# Nanobody swaps against the mRNA interferase RelE/StbE

The nanobody covered a patch of the bacterial mRNA interferase RelE/StbE where a strand near the N terminus meets helices. This surface mixes aromatic and aliphatic side chains with charged ones, most of them basic. Nothing was tested at the bench: the structures and all effects on binding were computed.

Target sequence: MAERKRLDFSISFRRAYQQLPAEIQAKVDKQLRLFKNNPGHPSLKIHPIRGTDGIWEAYVDIHYRFTFEIHKDWYLFRMVGTHDILKKEARR

Starting nanobody: QVQLVETGGGLVQPGGSLRLSCAASGFIFRLHNMGWARQVPGKGLEWVSRIYALDDTDYQDSVKGRFTISRDNAKSTVYLQMNSLKPEDTAVYYCAKLAGGGSNEADLWGQGTQVTVSS

Structure prediction before any mutation:
């Protein structure tokens, strides 16, 4: 039986999430549950972030995104916020 | 102040049930992985069950089918429903906050609650 990959969250993700408006937190929660059930769900619009090694992004809404890594048995959610935070993922 | 406070322990006969509660405060509860461990007399500390953010769970083999871990994010509370209790389930049960970021190690423990299963 295939086992779904577990979801885990970085400290940075948790801190950013805590600072989001409650409405956006609810949208993030919804998108995370879609991700858990089917990472291929069209509303997630998952794609790799150019200039990074293995960092991906998914949509929350038109202004908000989250980023993640794919591991063998689990996903690490790295950051959530607006477009500006995603530029930091591409820089080193 | 980050805290975990367990309640619900007690004395129960074999075959009985108890529900443990763990009230959490001082951190954003819904994104933290949580767990229950127990200290069995004469043995070291062992994991019983974990509940992850978004409600995936795991259990040690000896409690599968008898114990159910759950969480209520609105109340920042983790539960352990223990059914069909056996004398070997006698232990101090500890709630734990897991470190996350890929680690299942605890970074905070509660004070523990005694569960005694005896005729």
């Amino acid at each position: 039986m295939a086992e779904r990959k577990r979801l885990d969250f970085s400290i940075s993700f948790r801190r950013a999430y805590q600072q989001l408006p409650a409405e956006i937190q609810a949208k993030v929660d919804k998108q995370l549950r879609l991700f858990k059930n089917n990472p291929g769900h069209p509303s997630l619009k998952i794609h790799p972030i150019r200039g990074t090694d293995g960092i991906w992004e998914a949509y929350v809404d038109i202004h908000y995104r989250f980023t993640f890594e794919i591991h063998k048995d689990w996903y690490l959610f790295r950051m959530v916020g607006t477009h500006d935070i995603l530029k930091k993922e591409a820089r080193r | 102040q980050v805290q975990l406070v367990e309640t619900g322990g007690g004395l129960v006969q074999p075959g009985g049930s108890l529900r443990l509660s763990c009230a959490a405060s001082g951190f954003i509860f819904r994104l933290h992985n949580m767990g229950w461990a127990r200290q069995v007399p004469g043995k070291g500390l062992e994991w019983v069950s974990r509940i992850y953010a978004l409600d995936d769970t795991d259990y040690q083999d000896s409690v599968k089918g008898r114990f159910t871990i759950s969480r209520d994010n609105a109340k920042s509370t983790v539960y352990l429903q223990m059914n069909s209790l056996k004398p070997e389930d006698t232990a101090v049960y500890y709630c734990a906050k897991l470190a996350g970021g890929g680690s299942n190690e605890a970074d905070l423990w509660g004070q523990g609650t005694q569960v005694t299963v005896s005729s």

Numbering is sequential along each chain and follows no antibody scheme. In the binder's CDR1, Ile28, Arg30 and Leu31 gathered around target Tyr17, while His32 lay against target Arg14 and Asn33 hydrogen-bonded to target Asp8. CDR2 spanned the target from Arg6 and Leu7 on the strand to Leu32 and Lys36 on a helix. CDR3 used its backbone to hydrogen-bond with target Asp8, Phe9 and Arg14. Each round made one or two swaps in the incumbent, the best design so far, and was judged against it.

Round 1. The CDR2 swap L54K had a negative predicted effect. Binder Leu54 had nestled against target Leu7, Leu32 and Lys36, with a hydrogen bond from its backbone to Lys36. The variant could not be placed reliably on the target. A positive charge probably suited this greasy site with its basic rim poorly.

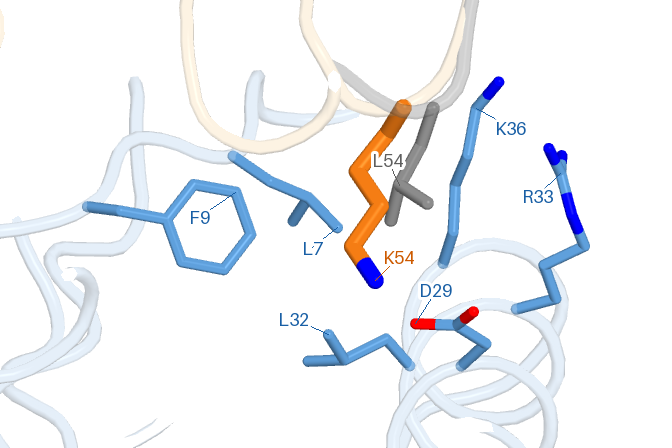
L54K laid onto the earlier design's pose, with the old side chain in gray, the new one in orange and target residues, including Leu7, Leu32 and Lys36, in blue. These views use one predicted model apiece and draw its polar contacts as dashes; some don't hold up in repeat predictions, and the text doesn't count them.

Round 2. For D56Y, also in CDR2, the predicted effect was negative. Binder Asp56 had formed a salt bridge with target Lys36, which a neutral tyrosine cannot do. Losing that pairing is a plausible cause, although the variant's modelled position was too uncertain to show new contacts.

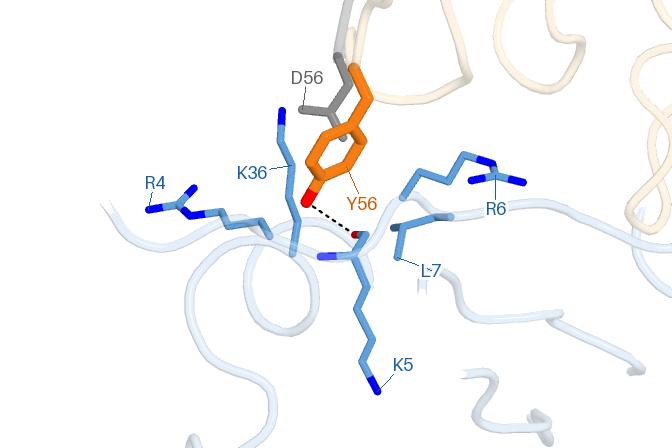
D56Y beside target Arg4, Lys5, Arg6 and Lys36.

Round 3. S103R in CDR3 came out about neutral in the prediction, and the incumbent stayed. Binder Ser103 had only grazed target Asp8, and arginine did no more. An opposite charge nearby was not enough to produce a salt bridge.

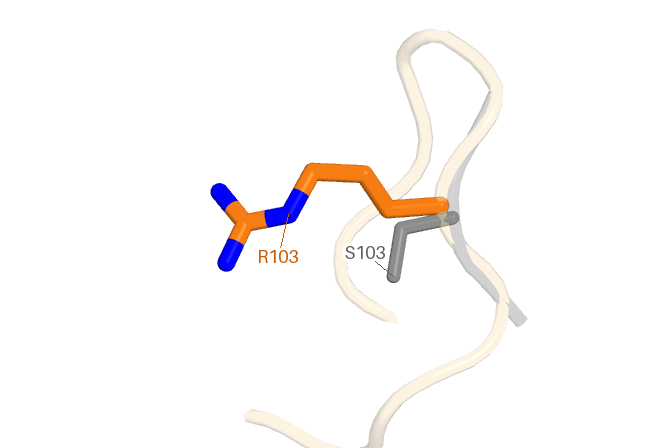
S103R, with no target residue close enough to be drawn.

Round 4. H32Y in CDR1 made little predicted difference and was not kept. Tyrosine rested against target Arg14 as histidine had, while the backbone of binder Leu54 lost its hydrogen bond to target Lys36. The two rings appeared roughly interchangeable.

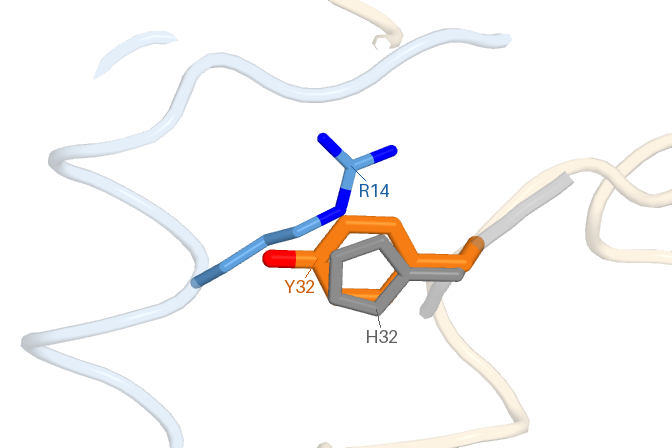
H32Y next to target Arg14.

Round 5. The predicted effect of Y52F in CDR2 was neutral, so tyrosine remained. Both rings lay against target Arg6, a common arrangement for aromatic groups and arginine. Since phenylalanine lacks only the hydroxyl, that group seemed to contribute little.

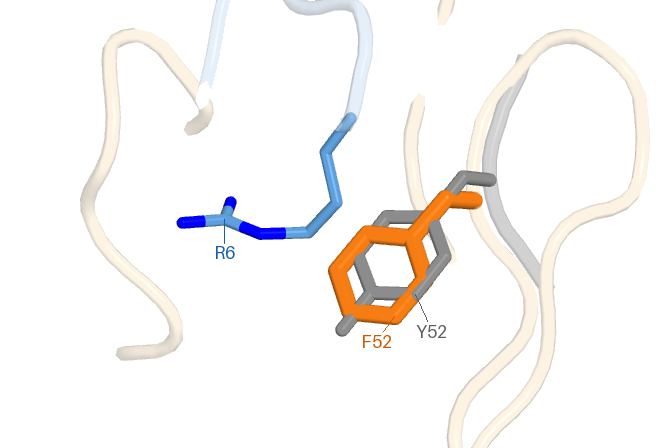
Y52F alongside target Arg6.

Round 6. Y52N, at the same position, had a negative predicted effect. The ring that had lain on target Arg6 gave way to a short polar amide, and no dependable binding arrangement emerged. Read with round 5, this suggested that the ring was the useful part of binder Tyr52.

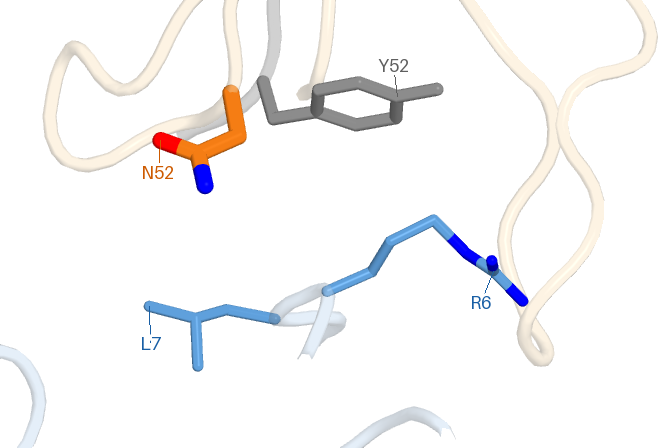
Y52N with target Arg6 and Leu7.

Round 7. With I28T in CDR1, the prediction was essentially unchanged, and the swap was set aside. Binder Ile28 had leaned on target Tyr17 and Gln18, whereas the smaller, polar threonine hydrogen-bonded to Gln18. In this background, the new bond apparently just offset the lost packing.

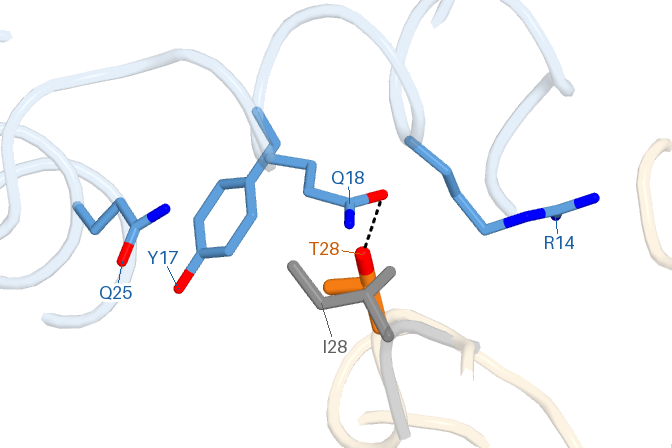
I28T near target Arg14, Tyr17 and Gln18.

Round 8. D56E in CDR2 gave a negative predicted effect. Glutamate retains the charge with which binder Asp56 had paired with target Lys36, but is one methylene longer. The variant had no trustworthy placement, so the reason is uncertain, but reach may have mattered here as well as charge.

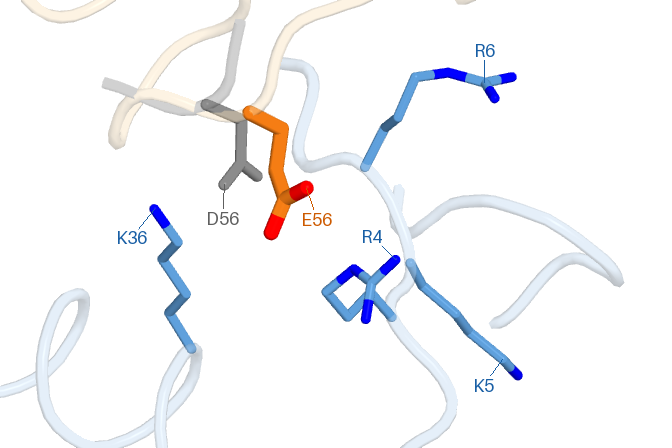
D56E near target Arg4, Lys5, Arg6 and Lys36.

Round 9. D55G/G100H changed CDR2 and CDR3 together, and the predicted effect was negative. Binder Asp55 had only brushed target Arg33 and Lys36, and binder Gly100 had been similarly peripheral to target Asp8, Phe9 and Arg14. The new complex could not be modelled with confidence. Removing an acid near basic residues or crowding CDR3 could each have hurt, but the pair did not separate them.

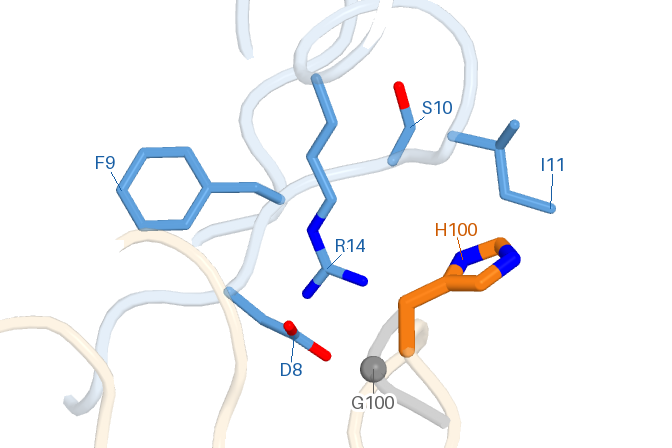
G100H with target Asp8, Phe9, Ser10 and Arg14.

Round 10. H32T in CDR1 had a positive predicted effect, and the variant became the incumbent. Histidine had pressed against target Arg14, while threonine hardly reached it, so no added contact explained the gain. Given that tyrosine had been neutral here, a smaller side chain may have left more room for the arginine or for the binder's own loop.

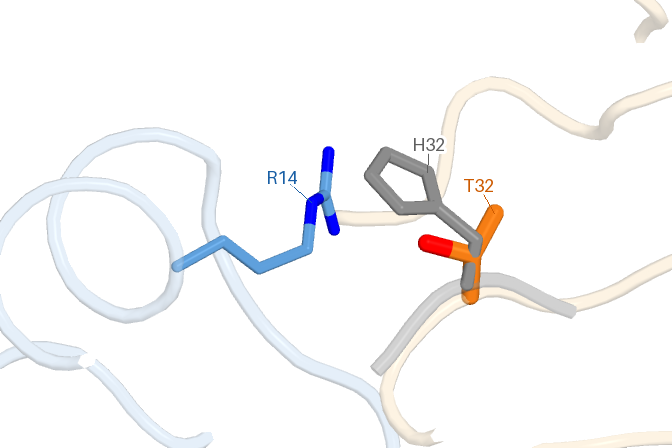
H32T beside target Arg14.

Round 11. G101Q in CDR3 was predicted to be about neutral and was not carried forward. The backbone of binder Gly101 had hydrogen-bonded to target Asp8 and to the backbone of target Phe9; glutamine kept only the Asp8 bond. Binder Ala99 also lost its bond to target Arg14. Meanwhile, binder Ile28 left target Tyr17 for Arg14 and Arg15, bonding to Arg14 through its own backbone, which may have compensated.

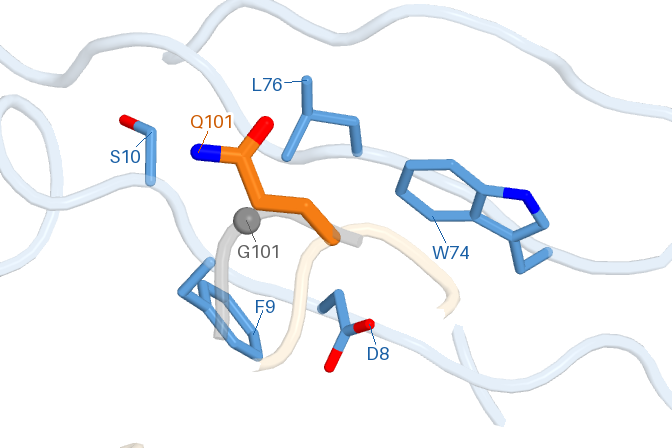
G101Q among target Asp8, Phe9, Ser10, Trp74 and Leu76.

Round 12. For A99D in CDR3, the predicted effect was negative. Binder Ala99 had hydrogen-bonded through its backbone to target Arg14, but aspartate scarcely touched that arginine despite its opposite charge. The backbone bond between binder Gly101 and target Phe9 also disappeared, although binder Ile28 gained contact with Arg14. The larger, charged residue probably disturbed the lie of CDR3.

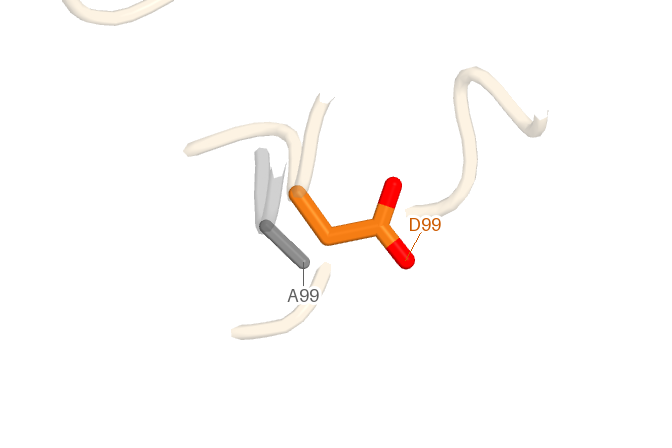
A99D, with no target residue near enough to appear.

Round 13. I28T was tried again, now alongside Thr32, and its predicted effect was positive. It joined the incumbent. Threonine kept isoleucine's contact with target Tyr17 and hydrogen-bonded to target Gln18 and the backbone of target Arg14, while binder Arg30 lost its hydrogen bond to Tyr17. Only position 32 differed from round 7, so the earlier swap may have let the loop make better use of this hydroxyl.

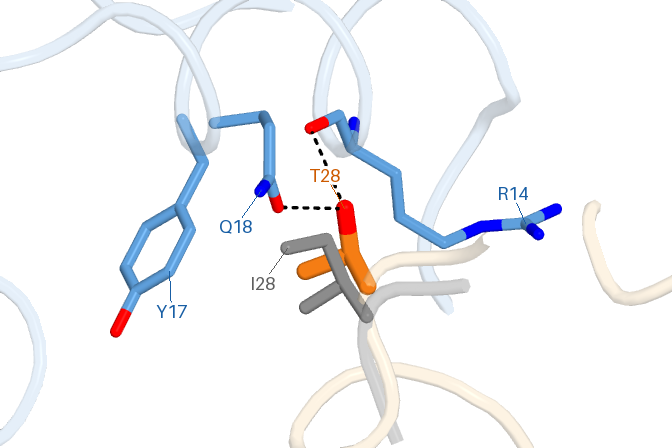
I28T with target Arg14, Tyr17 and Gln18.

Round 14. G101Q was tried again, now alongside Thr28, and its predicted effect was strongly negative. Glutamine kept the backbone bond to target Asp8 and reached target Ser10 and Leu76, and binder Leu54 gained a backbone bond to target Lys36. However, the link to target Phe9 was lost, as were the bonds from binder Thr28 and Ala99 to target Arg14. Unlike in round 11, position 28 gained nothing in return, which may explain the heavier cost.

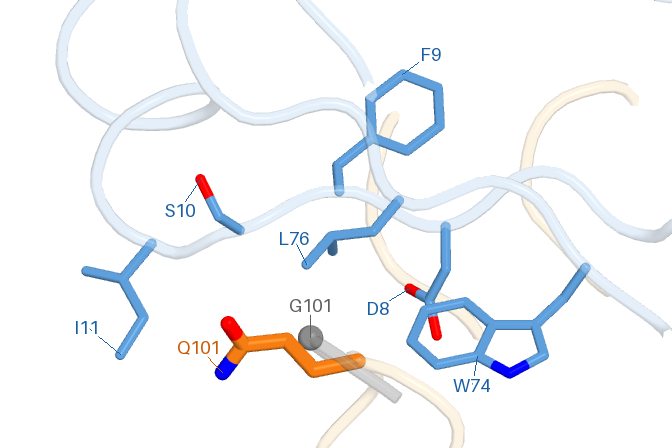
G101Q beside target Asp8, Phe9, Ser10 and Leu76.

Round 15. R30K/L54Y, spanning CDR1 and CDR2, gave a positive predicted effect, and both swaps were carried forward. Lysine preserved arginine's packing against target Tyr17 and its salt bridge with target Asp29, and added a hydrogen bond to Tyr17. Tyrosine covered target Leu7, Leu32, Arg33 and Lys36, as leucine had in the incumbent, and also reached target Phe9. Elsewhere, binder Asp56 settled against target Arg6, and binder Thr28 lost its bond to the backbone of target Arg14. Fuller coverage of the hydrophobic patch may have helped, but neither swap was tested alone.

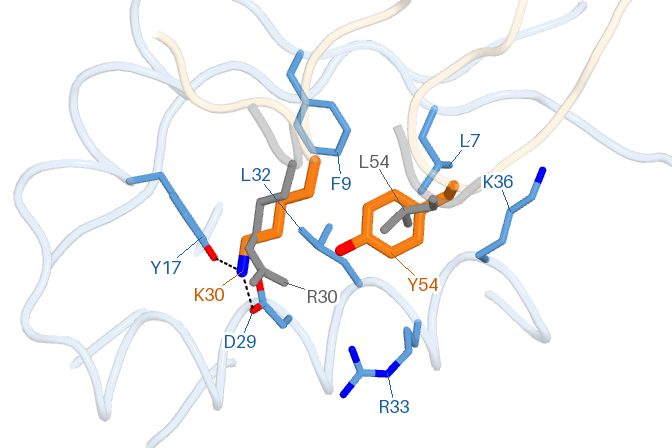
R30K/L54Y with target Leu7, Phe9, Tyr17, Asp29, Leu32 and Lys36.

Round 16. The predicted effect of Y52T/G100F, in CDR2 and CDR3, was strongly negative. Threonine retained little of tyrosine's contact with target Arg6. Phenylalanine, replacing a glycine that had made little contact, lay against target Ser10, Ile11 and Leu76. Binder Asn33 and Ala99 lost their hydrogen bonds to target Asp8 and Arg14, respectively, and binder Asp56 came away from Arg6. The new packing apparently could not repay these losses, whichever swap caused them.

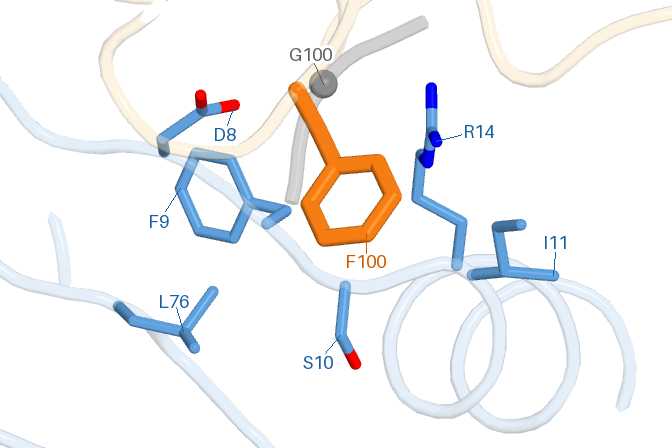
G100F near target Ser10, Ile11, Arg14 and Leu76.

Round 17. Y54V/G101F, in the same two loops, had a large negative predicted effect. Valine offered much less surface than binder Tyr54 had spread over target Leu7, Phe9 and Leu32. Phenylalanine added bulk where binder Gly101 had bonded to the target strand. Either could have been harmful, and with no reliable placement of the variant, new contacts could not be read.

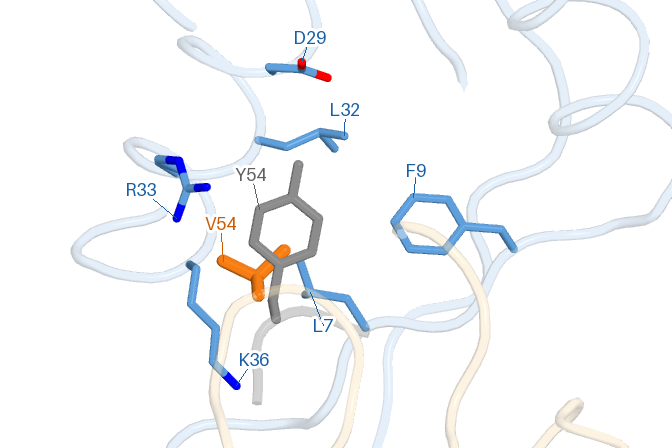
Y54V with target Leu7, Phe9, Leu32, Arg33 and Lys36.

Round 18. With Y54K/A99D, the predicted effect was strongly negative. In CDR2, lysine kept tyrosine's contacts apart from target Arg33, and in CDR3, aspartate kept alanine's backbone bond to target Arg14. Yet binder Gly101 lost its bonds to target Asp8 and Phe9. Both new residues had been unfavorable singly in earlier backgrounds, and the loosening of CDR3 echoed round 12.

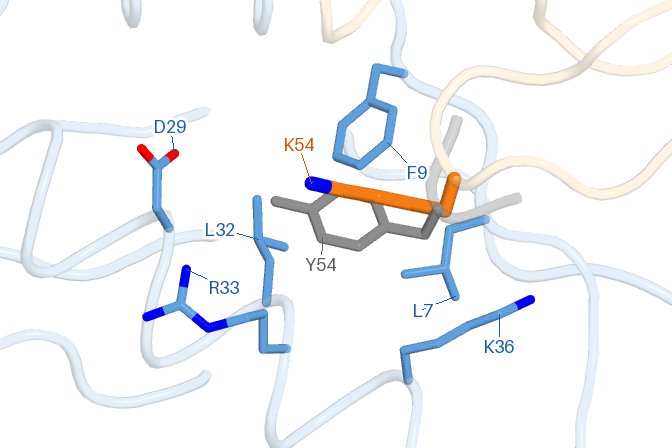
Y54K among target Leu7, Phe9, Leu32 and Lys36.

Round 19. T28W/Y54Q, in CDR1 and CDR2, produced a large negative predicted effect. Tryptophan lay against target Tyr17 and Gln18, where threonine had by then packed only against Tyr17. Glutamine still met target Leu7 and Lys36 but gave up tyrosine's contacts with target Phe9, Leu32 and Arg33. Uncovering that patch is a plausible cause, though the bulky tryptophan may have contributed.

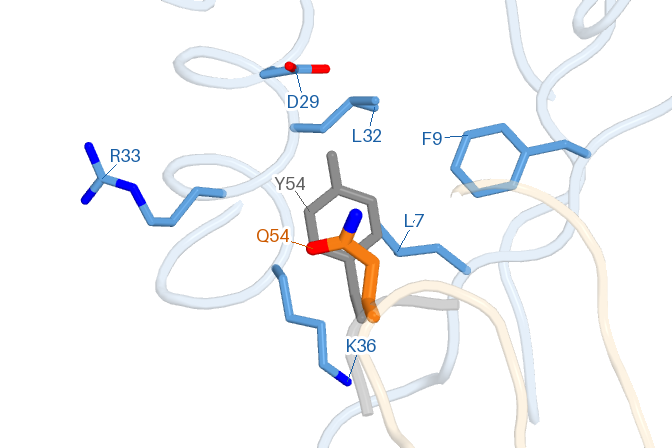
Y54Q beside target Leu7, Phe9, Leu32, Arg33 and Lys36.

The best design overall was the incumbent from round 15, carrying I28T/R30K/H32T/L54Y. Together these swaps had a strongly positive predicted effect relative to the start, and the interface was modelled with confidence.

Final nanobody: QVQLVETGGGLVQPGGSLRLSCAASGFTFKLTNMGWARQVPGKGLEWVSRIYAYDDTDYQDSVKGRFTISRDNAKSTVYLQMNSLKPEDTAVYYCAKLAGGGSNEADLWGQGTQVTVSS

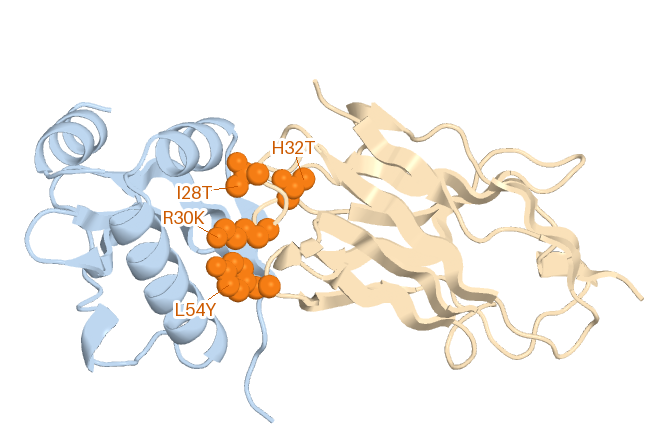
The whole final complex, with the target in pale blue, the binder in pale orange and the side chains that differ from the start as orange spheres.

In CDR1, the predictions favored small threonines at binder positions 32 and 28, with the latter helping only once the former was present. A basic residue at position 30 joined target Tyr17 and Asp29. Binder Leu31 covered target Phe9, Phe13, Arg14 and Tyr17, and binder Asn33 bonded to target Asp8, though neither was varied.

In CDR2, they favored an aromatic ring at position 52 against target Arg6, and aspartate at 56 opposite target Lys36, where even glutamate fell short. Position 54 appeared to need a sizeable, mostly nonpolar side chain over target Leu7, Phe9 and Leu32. Tyrosine did best there, in company with binder Lys30.

In CDR3, they favored keeping Ala99 and the following glycines, probably because small residues let the backbone reach target Asp8, Phe9 and Arg14. Binder Lys97 sat near the like-charged target Arg14, a possible liability that went untested. By these predictions, a binder for this surface should avoid a lysine at position 54, and probably a small or amide side chain too. It should also avoid giving up the ring at 52 or the aspartate at 56, and adding bulk or charge at positions 99 to 101 at the expense of their backbone hydrogen bonds.